Mutational analysis of a nanobody designed against an archaeal DUF211 protein

The target was a DUF211 domain-containing protein from unclassified Candidatus Bathyarchaeota, possibly represented here by a single domain. Its binding site comprised two helices and their neighboring loops, a largely acidic surface interspersed with hydrophobic side chains.

Target sequence: MTEEYEEGEAVITRVVIDVMKPRELPLIDLASALCLVDGVDEVHIIVSEVDVKTETMKITVAGNSIDCDELYKTLEDYGCALRSTDEVVAVRK

Starting nanobody (VHH) sequence: QVQLVETGGGLVQPGGSLRLSCTASGFTLRYYSMTWYRQAPGKQRELVAVIASSGNYTNYTDSVRGRFTISRDNTKNMVYLQMNSLKPEDTAVYYCNVVSKNSWGQGTQVTVSS

This is the structural model for those sequences.
């Protein structure tokens, strides 16, 4: 057998991010879009602050081999701003 | 079954306009964000525009901002893309899609050439 089965690949299974969302973008629309990112199984969003133009929220994304580049691009495409990445869980597969 | 059918493409000169339509069947468009994507030959599909389920939020890729307008008519289960000031770089097959991204129609060809 080849070393393909022995390759230690670090994959991301959880990310917690602090995000600003345009007020007019419905939360459900954003949650649905993030759930369709490759490797995502679950999205949990908590709104922490509401301003006249934006909402600040904590998003927990859980899955298996999450495509983080697609995740961040989806946020950008929907007009959201990533403020910080607060937690990351990586596992060896 | 979910179907998305794009129409309205064609050949147009630079500076011209086209309006694309997307007809949805098999689901209620009203509950979903809708997107337009485009794919030029030999390139990856890229996002053009998004419109939220409410219709009150839109966003655009930078190269089309100010020239294209996405809209929706939930009573007719339709989404539109108004394309103004067209450039040769806009030449592509245009697809509408729902958030699911797993089902693509044939698209509609837009060709901008002098």
């Amino acid at each position: 057998m080849t070393e393909e089965y022995e390759e230690g690949e670090a994959v991301i299974t959880r990310v917690v991010i602090d995000v600003m969302k345009p007020r007019e973008l419905p939360l459900i629309d954003l949650a649905s879009a993030l759930c369709l990112v490759d490797g995502v199984d679950e999205v949990h969003i908590i709104v922490s602050e509401v301003d006249v133009k934006t909402e600040t929220m904590k998003i927990t994304v859980a899955g298996n081999s999450i495509d983080c580049d697609e995740l961040y691009k989806t946020l950008e495409d929907y007009g959201c701003a990533l403020r910080s990445t607060d937690e990351v869980v990586a596992v060896r597969k | 079954q979910v179907q998305l059918v794009e129409t309205g493409g064609g050949l147009v000169q630079p500076g011209g306009s086209l309006r694309l339509s997307c007809t949805a069947s098999g689901f209620t468009l009203r509950y979903y964000s809708m997107t337009w994507y485009r794919q030029a030959p030999g390139k990856q599909r890229e996002l053009v525009a998004v419109i939220a389920s409410s219709g009150n939020y839109t966003n655009y890729t930078d190269s089309v901002r100010g020239r294209f307008t996405i809209s929706r008519d939930n009573t007719k289960n339709m989404v539109y893309l108004q394309m103004n000031s067209l450039k040769p770089e806009d030449t592509a097959v245009y697809y509408c899609n729902v958030v699911s991204k797993n089902s693509w129609g044939q698209g509609t060809q837009v060709t901008v050439s002098s």

Residues were numbered sequentially along each chain, without an antibody numbering scheme. All structures and effects on binding were computed, and none has been tested experimentally. Mutations were made only in the nanobody, and each variant was compared with its parent, the best design up to that point. The starting design, which could not be placed reliably on the target, served as the first parent.

A52Y, in CDR2, reduced predicted binding. The mutation replaced a methyl group with a large aromatic ring, but the binding orientation remained uncertain, so no contact could be assigned to either residue.

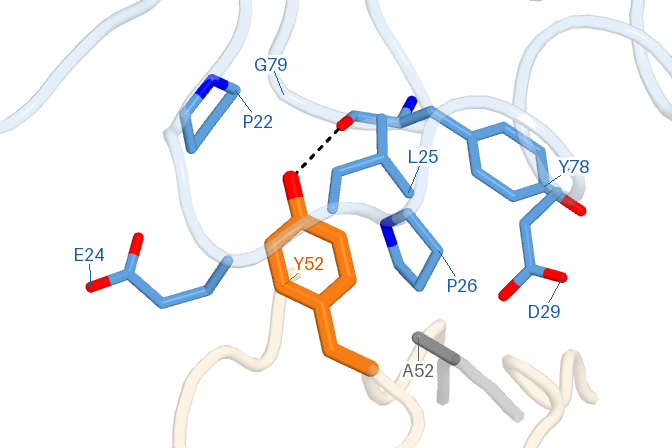
A52Y near target E24, L25, P26 and Y78, with the old side chain in gray, the new one in orange and target residues in blue. In every panel, a dashed line is a polar contact in that particular model; the text counts only contacts that most of the models share.

A52S was predicted to be damaging. Serine added a hydroxyl with little change in size, and the model still had no well-defined orientation, leaving the decline without a structural explanation.

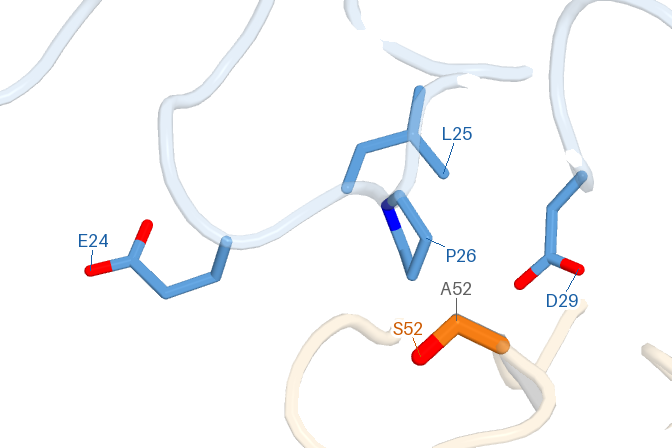
A52S beside target E24, L25, P26 and D29.

With S33A+S53K+N56G, predicted affinity decreased. The variant removed a hydroxyl from CDR1 and gave CDR2 a positive charge and a flexible glycine. Although lysine might be expected to complement an acidic surface, no dependable interface emerged.

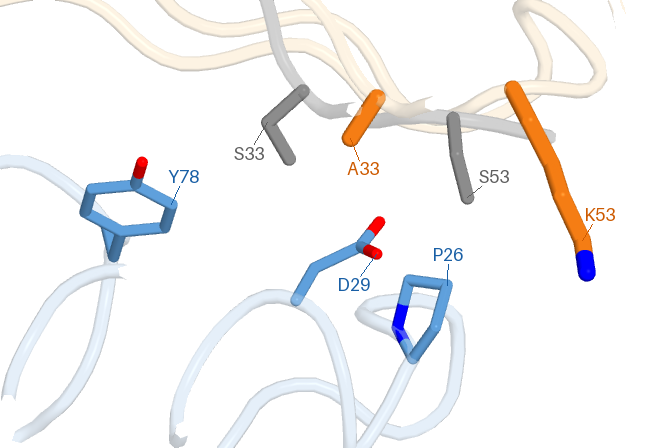
S53K and S33A with target P26, D29 and Y78.

T35Y+S53R+Y57L lowered predicted affinity. It placed an aromatic ring in CDR1, exchanged one in CDR2 for leucine and introduced arginine at position 53. The placement was again unresolved, and the starting design remained the parent.

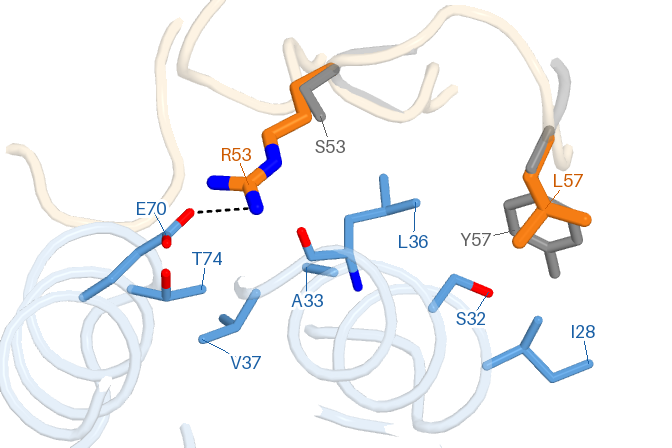
Y57L and S53R near target I28, S32, A33 and L36, with the parent superposed on the variant's pose.

Y31D+S33T+A52I greatly improved predicted binding. The nanobody now adopted a defined orientation, in which T33 of CDR1 hydrogen-bonded to and rested against target D29, while I52 of CDR2 lay against target E24 and L25. D31 made no consistent contact. Threonine could plausibly offer the aspartate both a hydroxyl and a small packing surface, and isoleucine suited the leucine and the aliphatic stem of the glutamate. The individual contributions were not separated, and all three mutations were carried forward.

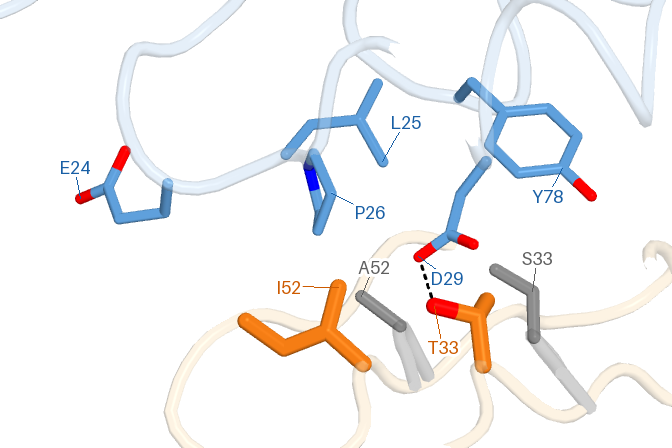
A52I and S33T with target E24, L25, P26, D29 and Y78.

I52K+S100T+N102F was predicted to be severely damaging. In the parent, I52 lay against target E24 and L25, while in CDR3, S100 grazed target S32 and N102 rested on target L36. The variant had no reliable orientation. A flexible, charged lysine may have been a poor substitute for isoleucine, although the CDR3 mutations could also have been responsible.

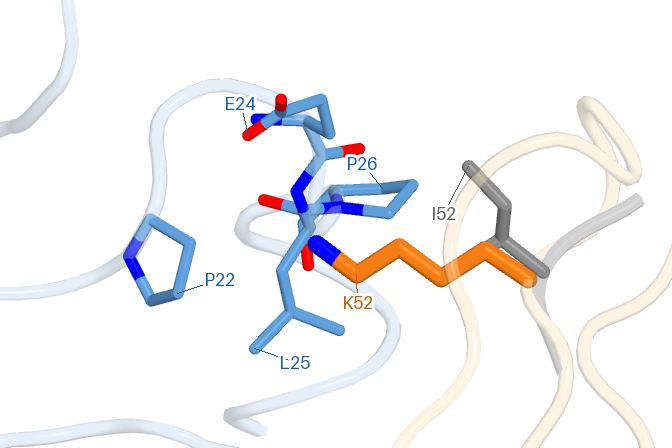
I52K near target P22, E24, L25 and P26, with the variant superposed on the parent's pose.

Predicted affinity decreased sharply with I52Y+N97W+S100T. Large rings replaced both I52 and the CDR3 residue N97, which had only brushed target L36, and the interface could no longer be resolved. Crowding was a possible cause, but S100T, shared with the preceding variant, could not be excluded.

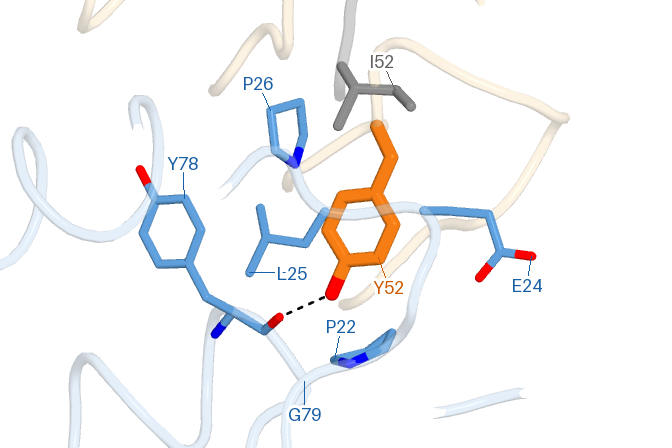
I52Y with target P22, E24, L25, P26 and Y78.

N102D alone strongly improved predicted binding. Asparagine and aspartate are almost identical in shape, and both rested on target L36 from CDR3. The added negative charge had no evident partner, so the contacts did not account for the gain. This variant became the parent.

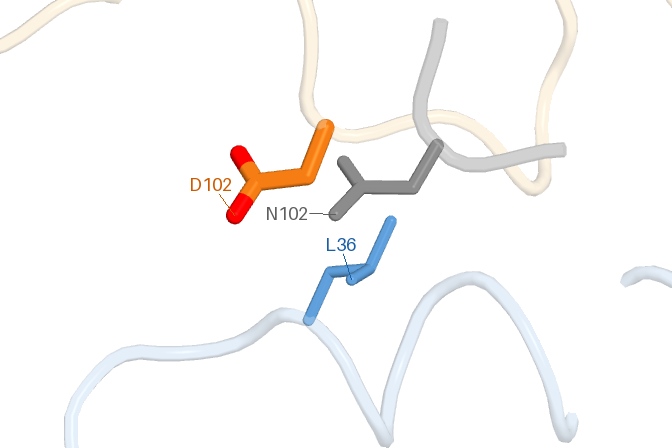
N102D next to target L36.

Y57F+N59S+V99L reduced predicted binding. In CDR2, F57 preserved the packing of Y57 against target P22, E24 and L25 but, lacking a hydroxyl, lost the hydrogen bond to the target Y78 backbone. N59 had bonded to the backbone of target E76 and D77; S59 bonded to that of D77 and G79, and both leaned on Y78. In CDR3, L99 kept the contact of V99 with target D29 but exchanged Y78 for A33, while I52 lost touch with target E24. The missing hydroxyl was one plausible cost among several.

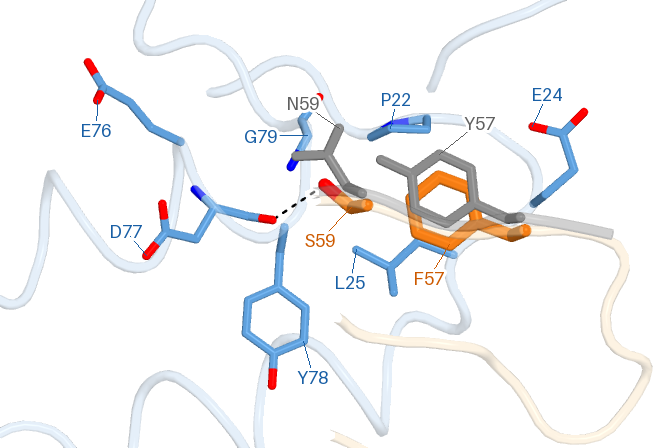
Y57F and N59S with target P22, E24, L25 and E76 through G79.

For V50L+Y57H+D102L, predicted affinity fell steeply. L50 in CDR2 and L102 in CDR3 retained their predecessors' contacts with target Y78 and L36, respectively. H57 kept the backbone hydrogen bond to target Y78 and the contact with P22, but the smaller ring no longer covered E24 or L25. Elsewhere, N59 ceased to pack against target Y78 and framework T61 lost its hydrogen bond to target D77, although V99 reached target A33. Preserving the hydrogen bond at position 57 was thus insufficient in this combination.

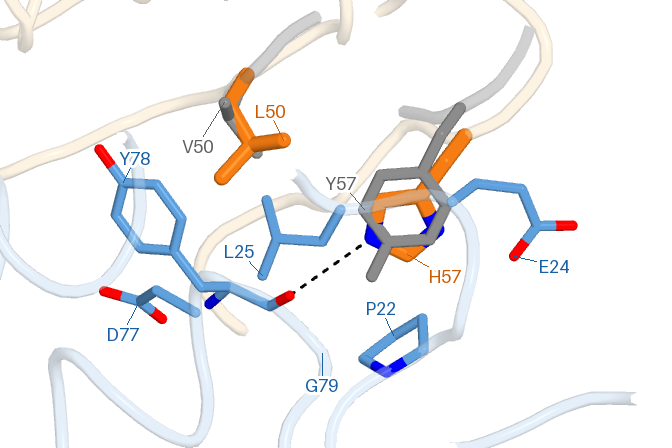
Y57H and V50L with target P22, E24, L25, D77 and Y78.

I52L+Y57I+N59I was predicted to be highly damaging, and no dependable orientation remained. In the parent, these CDR2 residues together covered target P22 and E24 through P26, and bonded to the backbone from E76 to Y78. The aliphatic replacements could form no side-chain hydrogen bonds, which probably contributed.

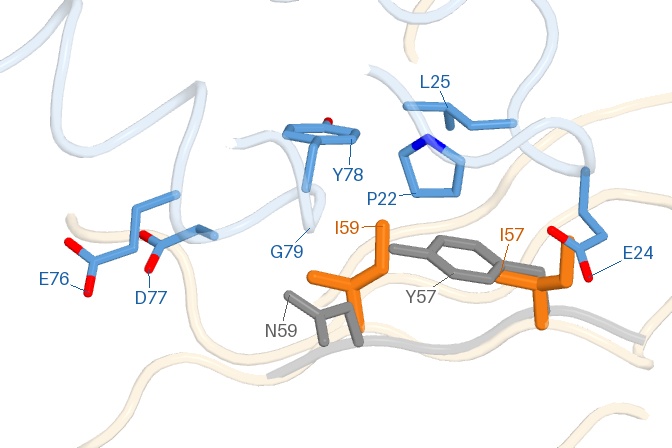
N59I and Y57I near target P22, E24, L25 and E76 through G79, with the variant superposed on the parent's pose.

T35A+N56D+D102N was predicted to be advantageous. The mutated positions changed little in their contacts: CDR1 residue 35 still skimmed target Y78, CDR2 residue 56 had no persistent partner, and residue 102 stayed on target L36. In the framework, however, Y37 gained a hydrogen bond to target Y78, and Q44 gained bonds to target D67 and E70, while V99 lost contact with target Y78. The smaller alanine may have let the framework settle differently, although this was not tested alone. Because the variant reversed N102D, aspartate at 102 was evidently dispensable in this background. It became the new parent.

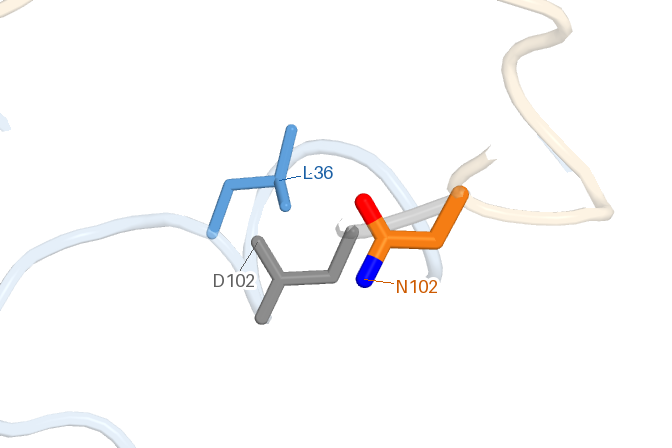
D102N beside target L36, with the parent superposed on the variant's pose.

I52M+S100N+N102R greatly reduced predicted binding. The parent had I52 against target E24, S100 lightly touching target I28, D29 and S32, and N102 on target L36. With longer side chains at all three positions, the orientation became uncertain, and the loss could not be traced to any one of them.

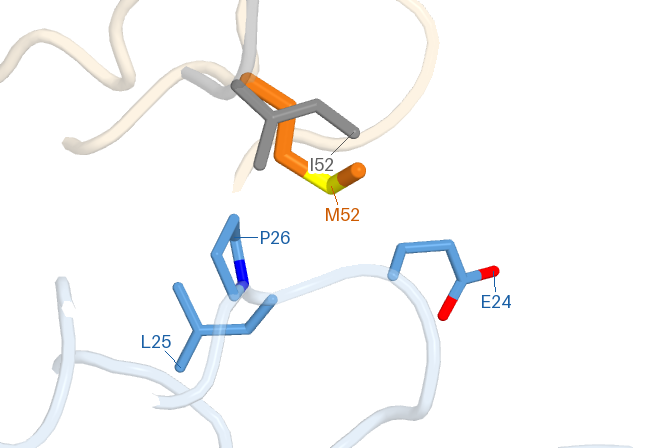
I52M near target E24, L25 and P26, with the variant superposed on the parent's pose.

A large decrease in predicted affinity followed T33S+A35T+I52A, which restored three starting residues. S33 kept the hydrogen bond and packing with target D29, but A52 made only glancing contact with target E24 and P26 where isoleucine had packed against E24. T35 pressed more closely on target Y78, while Y37 lost its bond to that residue and Q44 disengaged from target E70. This was consistent with a preference for more bulk at 52 and less at 35, without distinguishing between them.

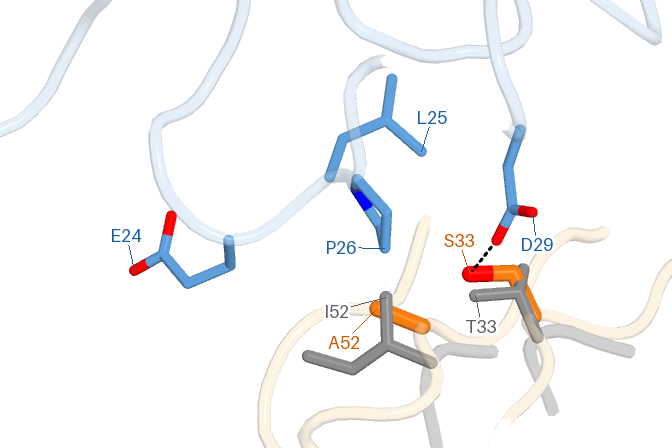
T33S and I52A with target E24, L25, P26 and D29.

I52L by itself was predicted to be strongly damaging. Leucine retained the contact with target E24 and added one with L25, but packing was lost between Y57 and target E24, N59 and target Y78, and Q44 and target E70. Since leucine and isoleucine are isomers, shape appeared to matter more than size or hydrophobicity. Branching close to the backbone may have helped seat the rest of the interface.

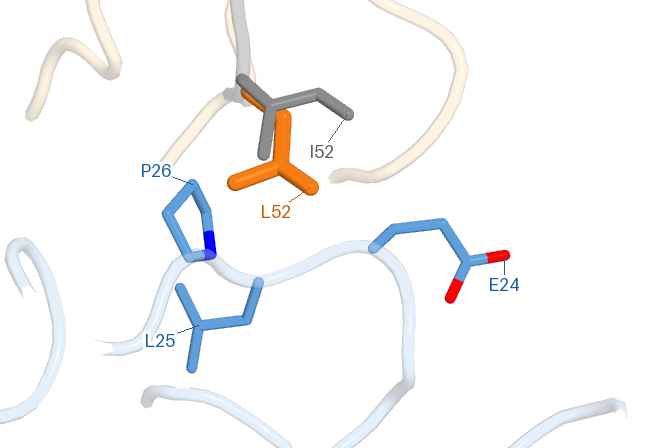
I52L beside target E24, L25 and P26.

N59L reduced predicted binding. Leucine still leaned on target Y78 but could not reproduce the hydrogen bonds from asparagine to the backbone of target E76 and D77. The bond from Y57 to the target Y78 backbone also disappeared, as did a salt bridge between framework E46 and target K73. The amide therefore seemed well matched to the exposed backbone at the end of this helix.

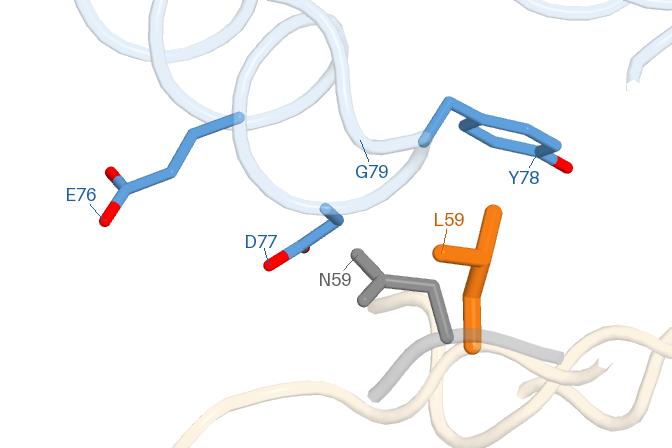
N59L with target E76, D77, Y78 and G79.

Predicted affinity dropped substantially with I52H+N59T+V99R, and the nanobody could no longer be positioned with confidence. The variant replaced the isoleucine against target E24, the amide bonded to target E76 and D77, and the valine against target D29. Any attraction between arginine and that aspartate apparently failed to compensate.

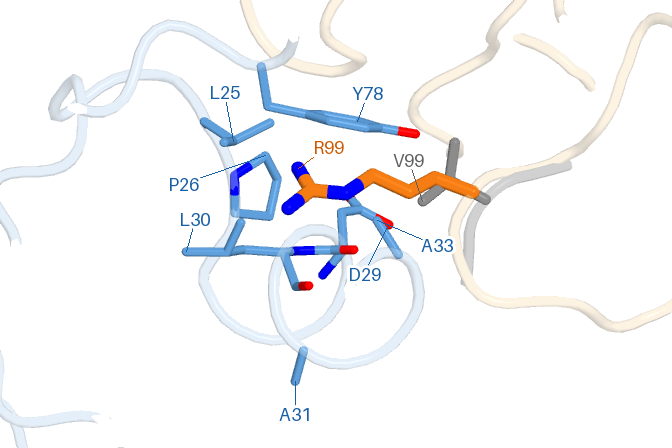
V99R near target L25, P26, D29, A33 and Y78, with the variant superposed on the parent's pose.

T33H+N59Y+N102V severely reduced predicted binding and left the interface undefined. Rings replaced the compact polar residues bonded to target D29 and to the E76 and D77 backbone, while valine replaced the asparagine on target L36. The rings may have been too bulky for those bonding geometries, though their effects were not isolated.

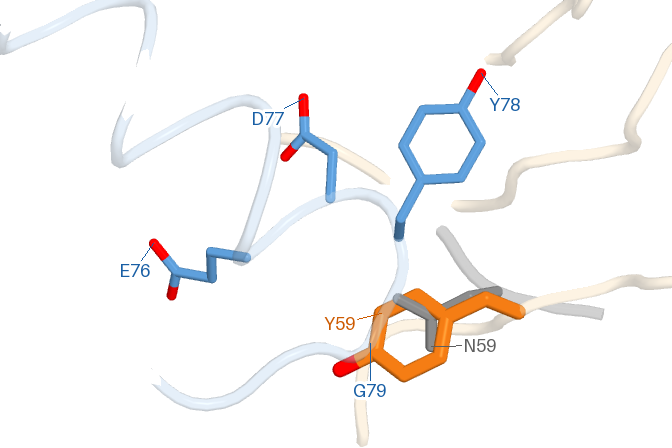
N59Y with target E76, D77, Y78 and G79.

The best design overall was the product of the T35A+N56D+D102N step and differed from the start by Y31D+S33T+T35A+A52I+N56D. Its interface was modeled with confidence, and its predicted binding was greatly improved over that of the starting design.

Final nanobody sequence: QVQLVETGGGLVQPGGSLRLSCTASGFTLRDYTMAWYRQAPGKQRELVAVIISSGDYTNYTDSVRGRFTISRDNTKNMVYLQMNSLKPEDTAVYYCNVVSKNSWGQGTQVTVSS

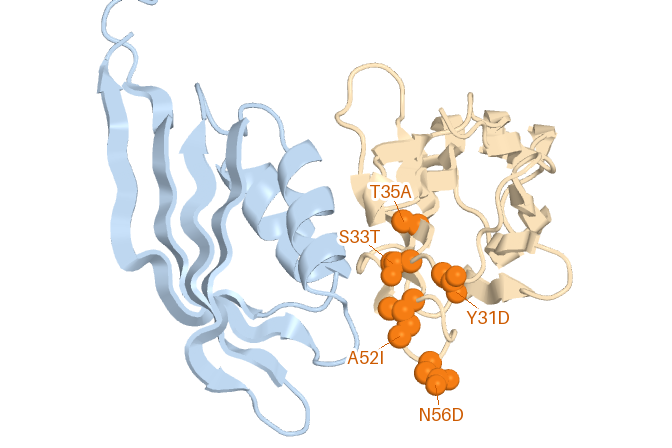
The final complex, with the target in pale blue, the nanobody in pale orange and side chains differing from the start as orange spheres.

Taken together, the predictions favored an interface built around target Y78, which was contacted by nanobody Y37, L47, V50 and N59. The clearest preferences, each supported by a single mutation, were for isoleucine at 52, against target E24, and asparagine at 59, bonded to the target E76 and D77 backbone. Combined mutations suggested tyrosine at 57, providing both a ring for target P22 and E24 and a hydroxyl for the Y78 backbone, along with a small hydroxyl residue at 33 and valine at 99 for target D29, and alanine at 35. Target L36 was covered by W104 and by residue 102, where asparagine or aspartate was favored depending on the background. Polar framework residues, never mutated, completed the interface: Q44 bonded to target D38, D67 and E70, E46 paired with K73, and T61 bonded to K73 and D77, although nanobody D62 remained close to the like-charged target E76.

The models argued against replacing I52, even with leucine, and against removing the hydrogen-bonding groups at 57 and 59. Despite the acidic site, every variant that introduced lysine or arginine had lower predicted affinity, always alongside other mutations. Precise shape and backbone hydrogen bonding appeared to be favored over added bulk or positive charge.